The target is an alpha/beta hydrolase from a Calditrichota bacterium.

Target sequence: MSQEALQLIMSTEGSPRQLIRKKLTLAFSKDFMKSEEIEHLINQRLLNPQPTEAFRAQLAAGATFNLSDKVKQIKAPCLIAAATEDVLVPVGNAYNLAGKIPNSVLKIYEGLGHQFFVEIPEQFNRDVIAFLKEEMDKE

Starting minibinder: GSFDDLDAASKAMAEAAKSGNSEDFADFGGARVKLESVESSGNGLMVFKFKLQKEDRKKSKEVDIIIPSFFFDFDFKALFQLFSDLLNS

Modelled complex:
Amino acid sequence: MSQEALQLIMSTEGSPRQLIRKKLTLAFSKDFMKSEEIEHLINQRLLNPQPTEAFRAQLAAGATFNLSDKVKQIKAPCLIAAATEDVLVPVGNAYNLAGKIPNSVLKIYEGLGHQFFVEIPEQFNRDVIAFLKEEMDKE
Amino acid sequence: GSFDDLDAASKAMAEAAKSGNSEDFADFGGARVKLESVESSGNGLMVFKFKLQKEDRKKSKEVDIIIPSFFFDFDFKALFQLFSDLLNS
């Protein structure tokens, strides 16, 4: 996670709508941030705001991101999905993970953000279905 | 809050995974698929564990999907709905 991302996460300046928009810029691509869907997401968050304590707990958990011994225990066929514009979890982590899980398939979403499965849900679903079908056919 | 919602949804998915009965499987192109569990390591990884089973075979195969996910502004209903739609498509 970059220093700029940390500064946005910790910011308390602005209206509630402005604060939510700043946080969403960390989760989504620049193009998706221009969509009508973002305005619907902001409105939903205004109605159901995240408590500060829950937000800080999620931040602390994410700041200690570690791919170590638990990943090496994965023996099952594994699909690893990541996006190139993810500023919260850099795409390089997915490449490192794929190198440590011998039976893995890596799917990289070019130009998408952290919540790529929200940005392109139909394509993500198709990719997951294709992976599951291929693994079932291998037997 | 979203922290409480995450806990509740994770517990609900874990309980559904424990059932392991055939009604929990969804049809999937001549096979069946079930979400077994969702694991959060607290380090930004979500591991979705699926059980796959061919209709004409009694054996099951486990497969994992890993999404690096940071739940700053988590709408767990949306994520759960996404995977529910996946299993029905």
């Amino acid at each position: 996670m970059s220093q700029e991302a940390l500064q946005l996460i910790m910011s308390t300046e602005g209206s509630p709508r402005q604060l939510i928009r700043k946080k969403l810029t960390l989760a989504f691509s620049k193009d998706f941030m221009k969509s009508e869907e973002i305005e619907h997401l902001i409105n939903q968050r205004l109605l159901n705001p995240q408590p500060t304590e829950a937000f800080r707990a999620q931040l602390a958990a994410g700041a200690t991101f570690n791919l170590s011994d638990k990943v090496k225990q994965i023996k099952a066929p594994c699909l690893i999905a990541a996006a190139t514009e993810d500023v919260l979890v850099p795409v390089g982590n997915a490449y490192n993970l794929a190198g440590k899980i011998p039976n893995s398939v890596l799917k990289i979403y070019e130009g998408l953000g952290h919540q790529f499965f929200v940005e392109i849900p139909e394509q993500f679903n198709r990719d997951v279905i294709a992976f599951l079908k291929e693994e079932m056919d291998k037997e | 809050g979203s922290f409480d919602d995450l806990d509740a949804a994770s517990k609900a998915m874990a309980e559904a995974a424990k059932s392991g009965n055939s009604e929990d499987f969804a049809d999937f192109g001549g096979a069946r698929v079930k979400l077994e569990s969702v694991e959060s390591s607290g380090n930004g990884l979500m591991v979705f564990k699926f059980k796959l089973q061919k209709e004409d075979r009694k054996k099951s195969k486990e497969v994992d999907i890993i999404i690096p996910s940071f739940f700053f502004d988590f709408d767990f209903k949306a994520l759960f709905q996404l995977f529910s739609d996946l299993l029905n498509s």

All structures and binding effects described here are computed, and experiments would be needed to confirm them.

## Variant 1: F70M

The starting design is the first reference for comparison. F70M replaces a binder loop residue that rests against the target's Leu59, Gly62, Leu88 and His114. Predicted binding is essentially unchanged. Methionine keeps the Gly62 contact and a backbone hydrogen bond to His114, so the ring seems dispensable.

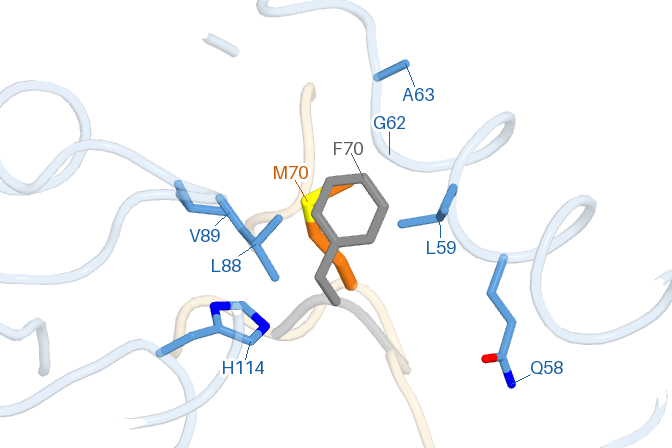
F70M near the target's Leu59, Gly62 and His114, with the old side chain gray, the new one orange and target residues blue. The close-ups each come from a single predicted structure, whose polar contacts are dashed; the discussion ignores those that don't recur across predictions.

## Variant 2: V63E

Val63, on the binder's third strand, touches the target's Pro77, Phe131 and Glu135. The swap brings a large predicted loss, with no reliable bound structure. Glutamate probably fares badly because it puts a charge against nonpolar residues and near another acid.

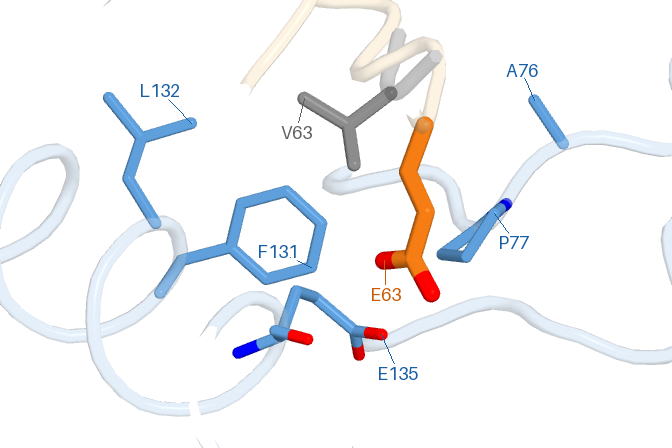
V63E overlaid on the reference pose, near the target's Pro77, Phe131 and Glu135.

## Variant 3: D64E

The binder's Asp64 pairs its backbone with the target's Pro77 and Leu79 and touches Cys78. Lengthening it makes little difference to predicted binding. Glutamate additionally reaches the target's Ile74, but preserves both the charge and the backbone bonds, which may explain the tie.

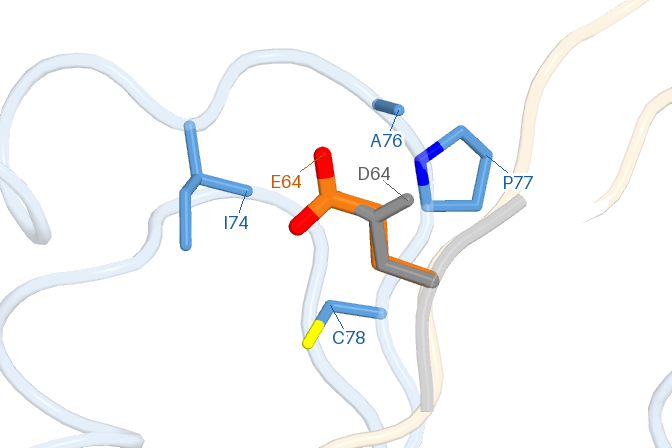
D64E beside the target's Ile74, Pro77 and Cys78.

## Variant 4: F70E and F72Y

Two binder loop residues change: Phe70, which lies against the target's Leu59, Gly62, Leu88 and His114, and Phe72, which meets Phe55. The variant is expected to bind about as well as the reference. Glu70 only grazes the target, while Tyr72 contacts its Gln58. This loop appears forgiving, although the swaps could offset each other.

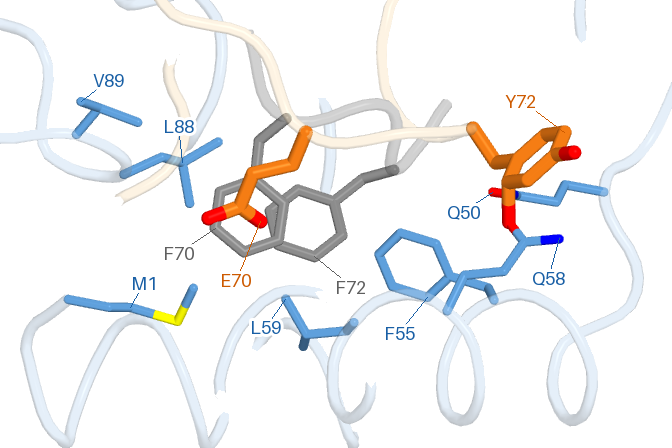
F70E and F72Y near the target's Phe55, Gln58, Leu59 and Leu88.

## Variant 5: D73N

Asp73, in the same binder loop, merely brushes the target's Gln50 and Gln58. Removing its charge yields neither a predicted gain nor a loss. Asparagine finds no lasting partner, consistent with a peripheral position.

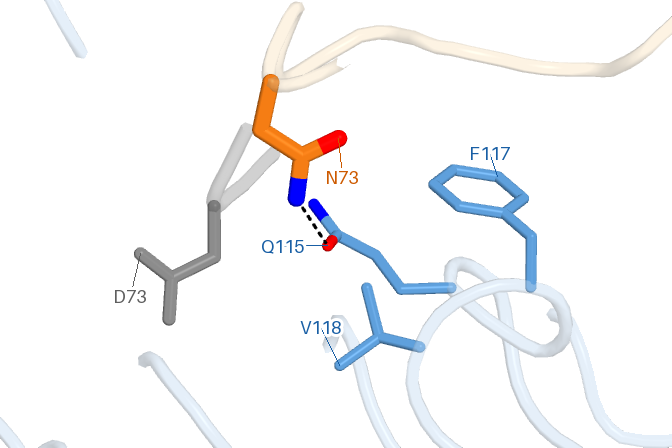
D73N near the target's Gln115 and Phe117, with the old binder overlaid on the new pose.

## Variant 6: I65E and F72R

The binder's Ile65 sits on the third strand against the target's Leu79, Val128 and Phe131, while its Phe72 touches Phe55. This variant is expected to be a much weaker binder, and its placement is uncertain. Both swaps bring charge to hydrophobic contacts, and either could be responsible.

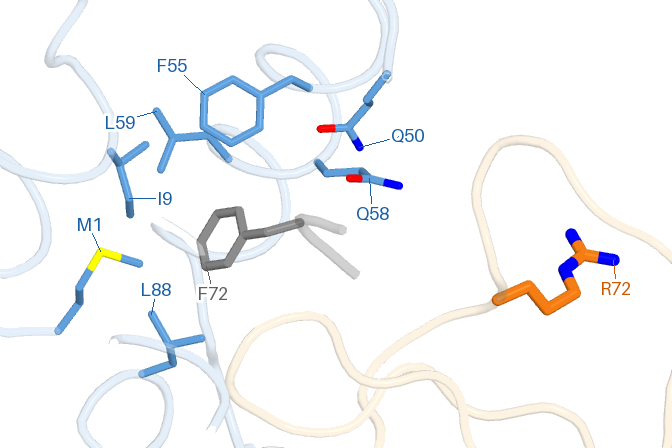
F72R overlaid on the reference pose, near the target's Phe55, Gln58 and Leu59.

## Variant 7: F71A

This swap trims a binder loop ring that leans on the target's Gln58. Predicted binding stays level. Ala71 hydrogen-bonds to Gln58 through its backbone, and the binder's Phe74 picks up the target's Phe117, perhaps compensating for the missing ring.

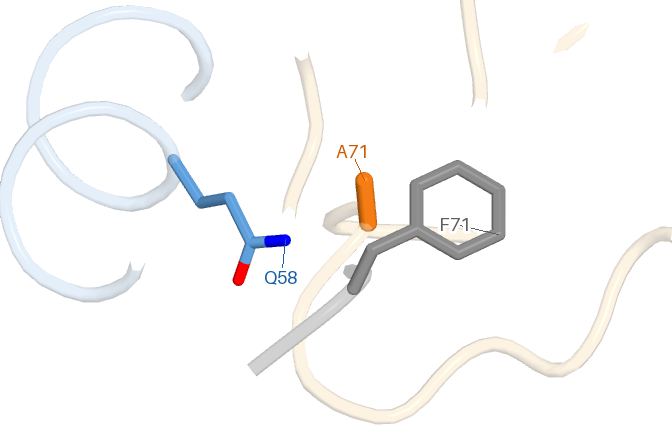
F71A beside the target's Gln58.

## Variant 8: I67H

Ile67, on the binder's third strand, nestles among the target's Phe116, Phe117 and Phe124. The result is a large predicted loss, and no dependable pose emerges. Histidine is flat and polar, and likely suits this greasy cluster less well than a branched hydrocarbon does.

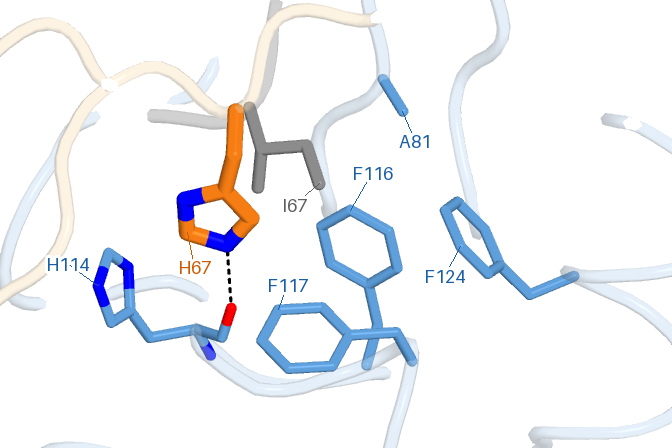
I67H among the target's Phe116, Phe117 and Phe124.

## Variant 9: I65N

Here the binder's Ile65, which contacts the target's Leu79, Val128 and Phe131, changes alone. The variant is expected to be a far weaker binder, with no trustworthy docking arrangement. Even an uncharged polar group seems costly to bury here, suggesting that I65E could account for the loss in variant 6.

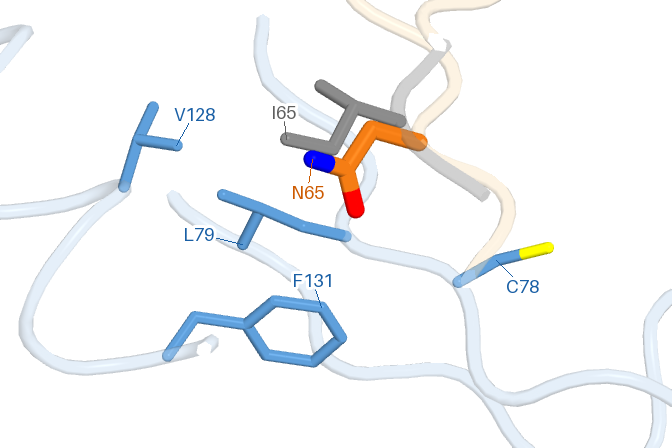
I65N near the target's Leu79, Val128 and Phe131.

## Variant 10: V33L and S89E

Val33, on the binder's first strand, just reaches the target's Leu132, and the binder's terminal Ser89 has no consistent contact. Predicted binding barely moves. Leu33 meets Leu132 more fully and Glu89 remains free, but a few contacts elsewhere lapse, possibly cancelling any benefit.

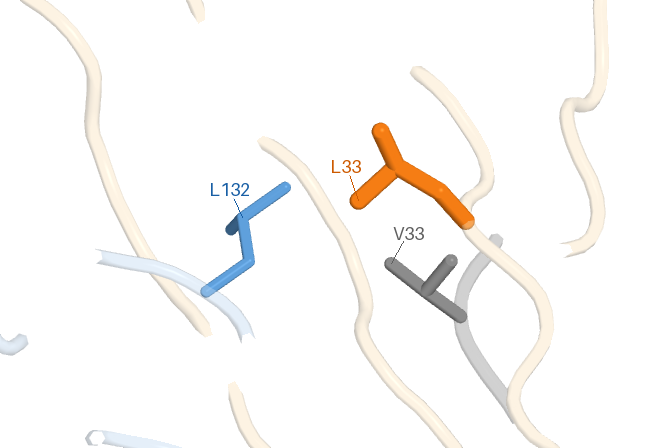
V33L beside the target's Leu132.

## Variant 11: F70M and F83Y

F70M, at the loop site facing the target's Leu59, Gly62, Leu88 and His114, is paired with a swap on the binder's second helix, where Phe83 touches the target's Phe124. The pair is predicted to match the reference. Met70 retains its backbone bond to His114, while Tyr83 loses steady contact, so the Phe124 interaction seems to contribute little.

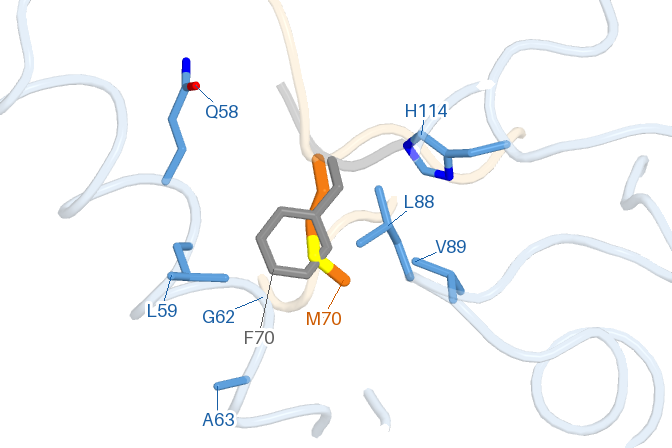
F70M near the target's Gly62, Leu88, Val89 and His114.

## Variant 12: D64N

The binder's Asp64, backbone-bonded to the target's Pro77 and Leu79 and touching Cys78, becomes an amide. This gives a predicted gain, and the variant becomes the reference.

Asn64 keeps the same contacts, but the binder repositions, bringing its Ser41 against the target's Leu97 and its Leu45 against Ala94. Since glutamate made no difference, shedding the charge is the likely benefit: a neutral group is easier to shield from water beside paired strands.

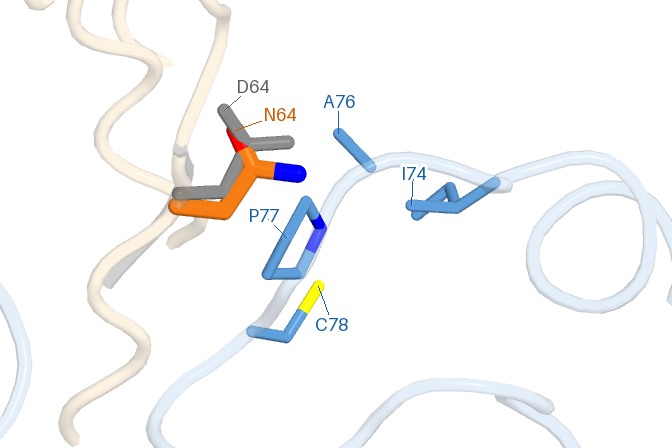
D64N beside the target's Ile74, Pro77 and Cys78.

## Variant 13: G42E and N43E

In the new reference, the binder's loop residue Gly42 bonds backbone to backbone with the target's Asn66, while its Asn43 touches Leu67 and hydrogen-bonds to Asn93. The swaps leave predicted binding about the same. The pose shifts and both glutamates form salt bridges with the target's Lys100. Such pairs compete with water and may only repay the hydrogen bonds given up.

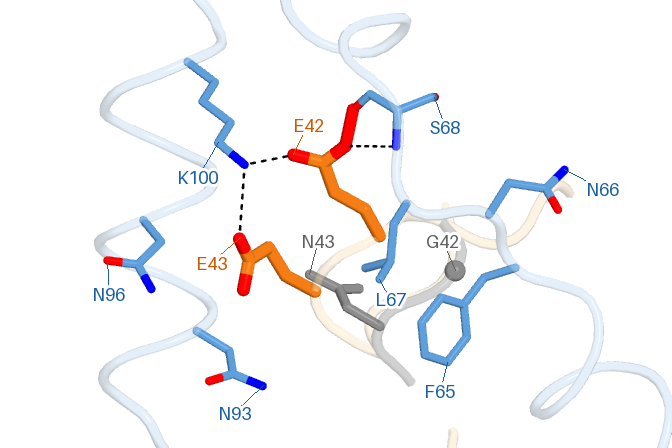
G42E and N43E near the target's Asn66, Asn93 and Lys100.

## Variant 14: K54R and L82E

Lys54, on the binder's second strand, touches the target's Met136 and Glu139 and hydrogen-bonds to the Met136 backbone. Leu82, on its second helix, contacts the target's Ile129. The variant is expected to be a stronger binder and takes over as the reference, with D64N retained.

In a shifted pose, Arg54 forms a salt bridge with the target's Asp137, and Glu82 hydrogen-bonds to Asn125. Their long side chains still reach Met136 and Ile129, respectively. Adding polar partners while keeping that packing plausibly helps, though neither swap can be credited alone.

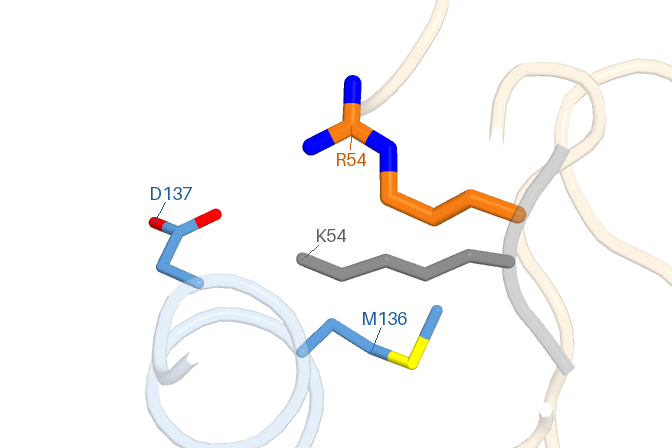
K54R near the target's Met136 and Asp137, with the old binder overlaid on the new pose.

## Variant 15: N43D and E62P

The binder's Asn43 hydrogen-bonds with the target's Asn93, and its third-strand Glu62 touches Ala76. Together the swaps produce a predicted loss. Both sites keep their partners, but Asp43 drops the bond to the Asn93 backbone, and the bridge from binder Arg54 to target Asp137 disappears. Aspartate lacks asparagine's donor group and proline can distort a strand, so either may contribute.

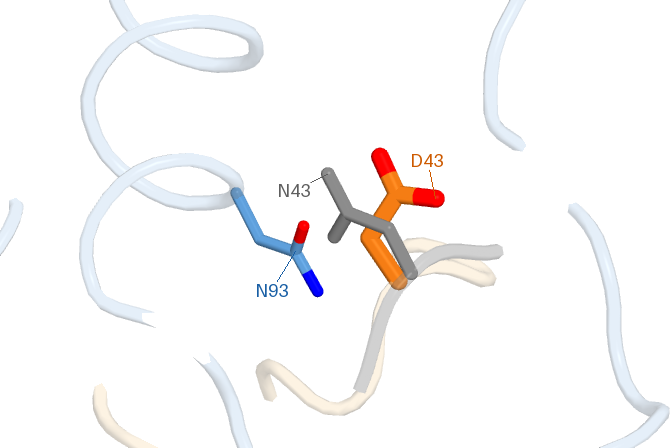
N43D beside the target's Asn93.

## Variant 16: F74N and D75T

The binder's loop residue Phe74 lies against the target's Phe117 and Phe124, whereas neighboring Asp75 has no stable target contact. A weaker binder is expected. Neither new residue engages the target, the pose moves, and the binder's Arg54 again loses its salt bridge. Giving up aromatic packing could hurt, but this pair cannot establish that.

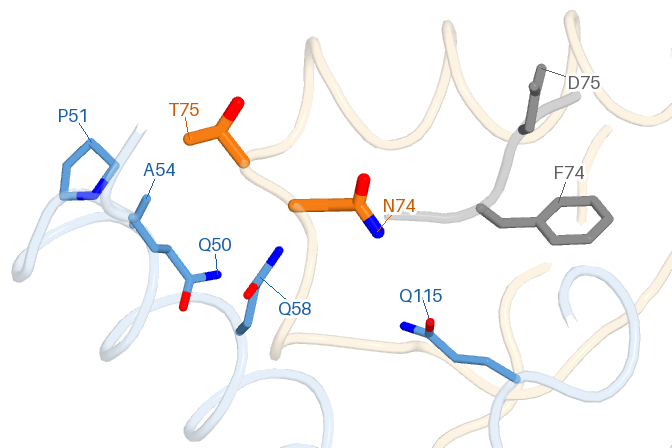
F74N and D75T near the target's Gln50, Gln58 and Gln115, with the old binder overlaid on the new pose.

## Variant 17: L52I

Leu52, on the binder's second strand, contacts the target's Leu132 and Met136. The swap is predicted to be roughly neutral. Isoleucine keeps only Met136, but preserving hydrophobic character and strand preference may be enough.

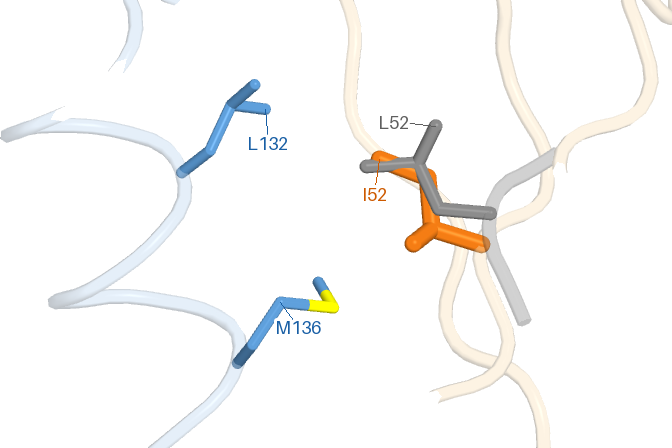
L52I near the target's Leu132 and Met136.

## Variant 18: D75T

The binder's Asp75, which has no steady partner on the target, now changes alone. The outcome is a predicted loss, so F74N is not needed to explain variant 16. Thr75 makes no lasting contact either, yet the pose shifts and Arg54 parts from the target's Asp137. Local contacts do not explain this; aspartate may help shape the binder's loop.

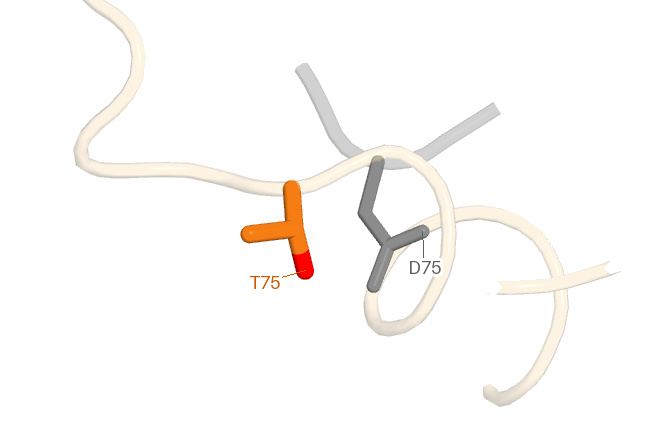
D75T, with no target residue close enough to be drawn.

## What this target wants

The best design is variant 14, carrying K54R, D64N and L82E. It has a confidently modelled interface and is expected to be a much stronger binder than the starting design.

Final sequence: GSFDDLDAASKAMAEAAKSGNSEDFADFGGARVKLESVESSGNGLMVFKFKLQREDRKKSKEVNIIIPSFFFDFDFKALFQEFSDLLNS

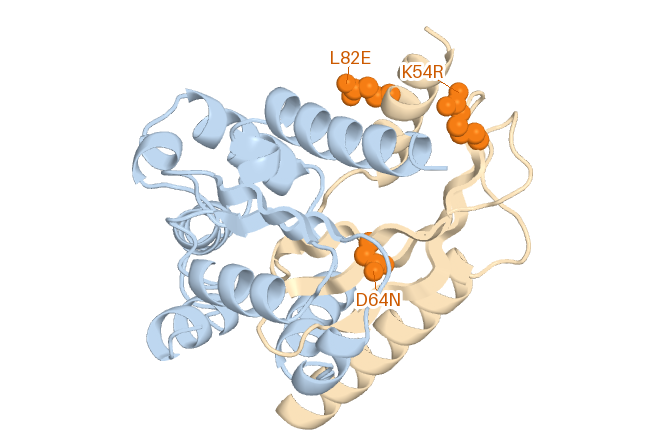
The final complex, with the target pale blue, the binder pale orange and side chains changed from the start as orange spheres.

The predictions favor a binder strand that pairs with the target's backbone through positions 64 and 66, with neutral asparagine preferred to an acid at 64. Binder positions 63, 65 and 67 favor branched hydrophobic side chains. In the final model, Val63 meets the target's Phe131 and Ile65 meets Val128, although Ile67 no longer holds its original aromatic contacts.

Around this strand, the predictions favor Arg54 and Glu82 together, reaching the target's Asp137 and Asn125. The binder's Phe70, Phe71, Phe72 and Phe74 add broad packing, though the first three tolerated some swaps in the starting design.

Polar or charged residues at binder positions 63, 65 and 67 are the main thing to avoid, since every such variant brings a large predicted loss. The predictions also favor avoiding N43D with E62P, and keeping Asp75 despite its lack of direct contact.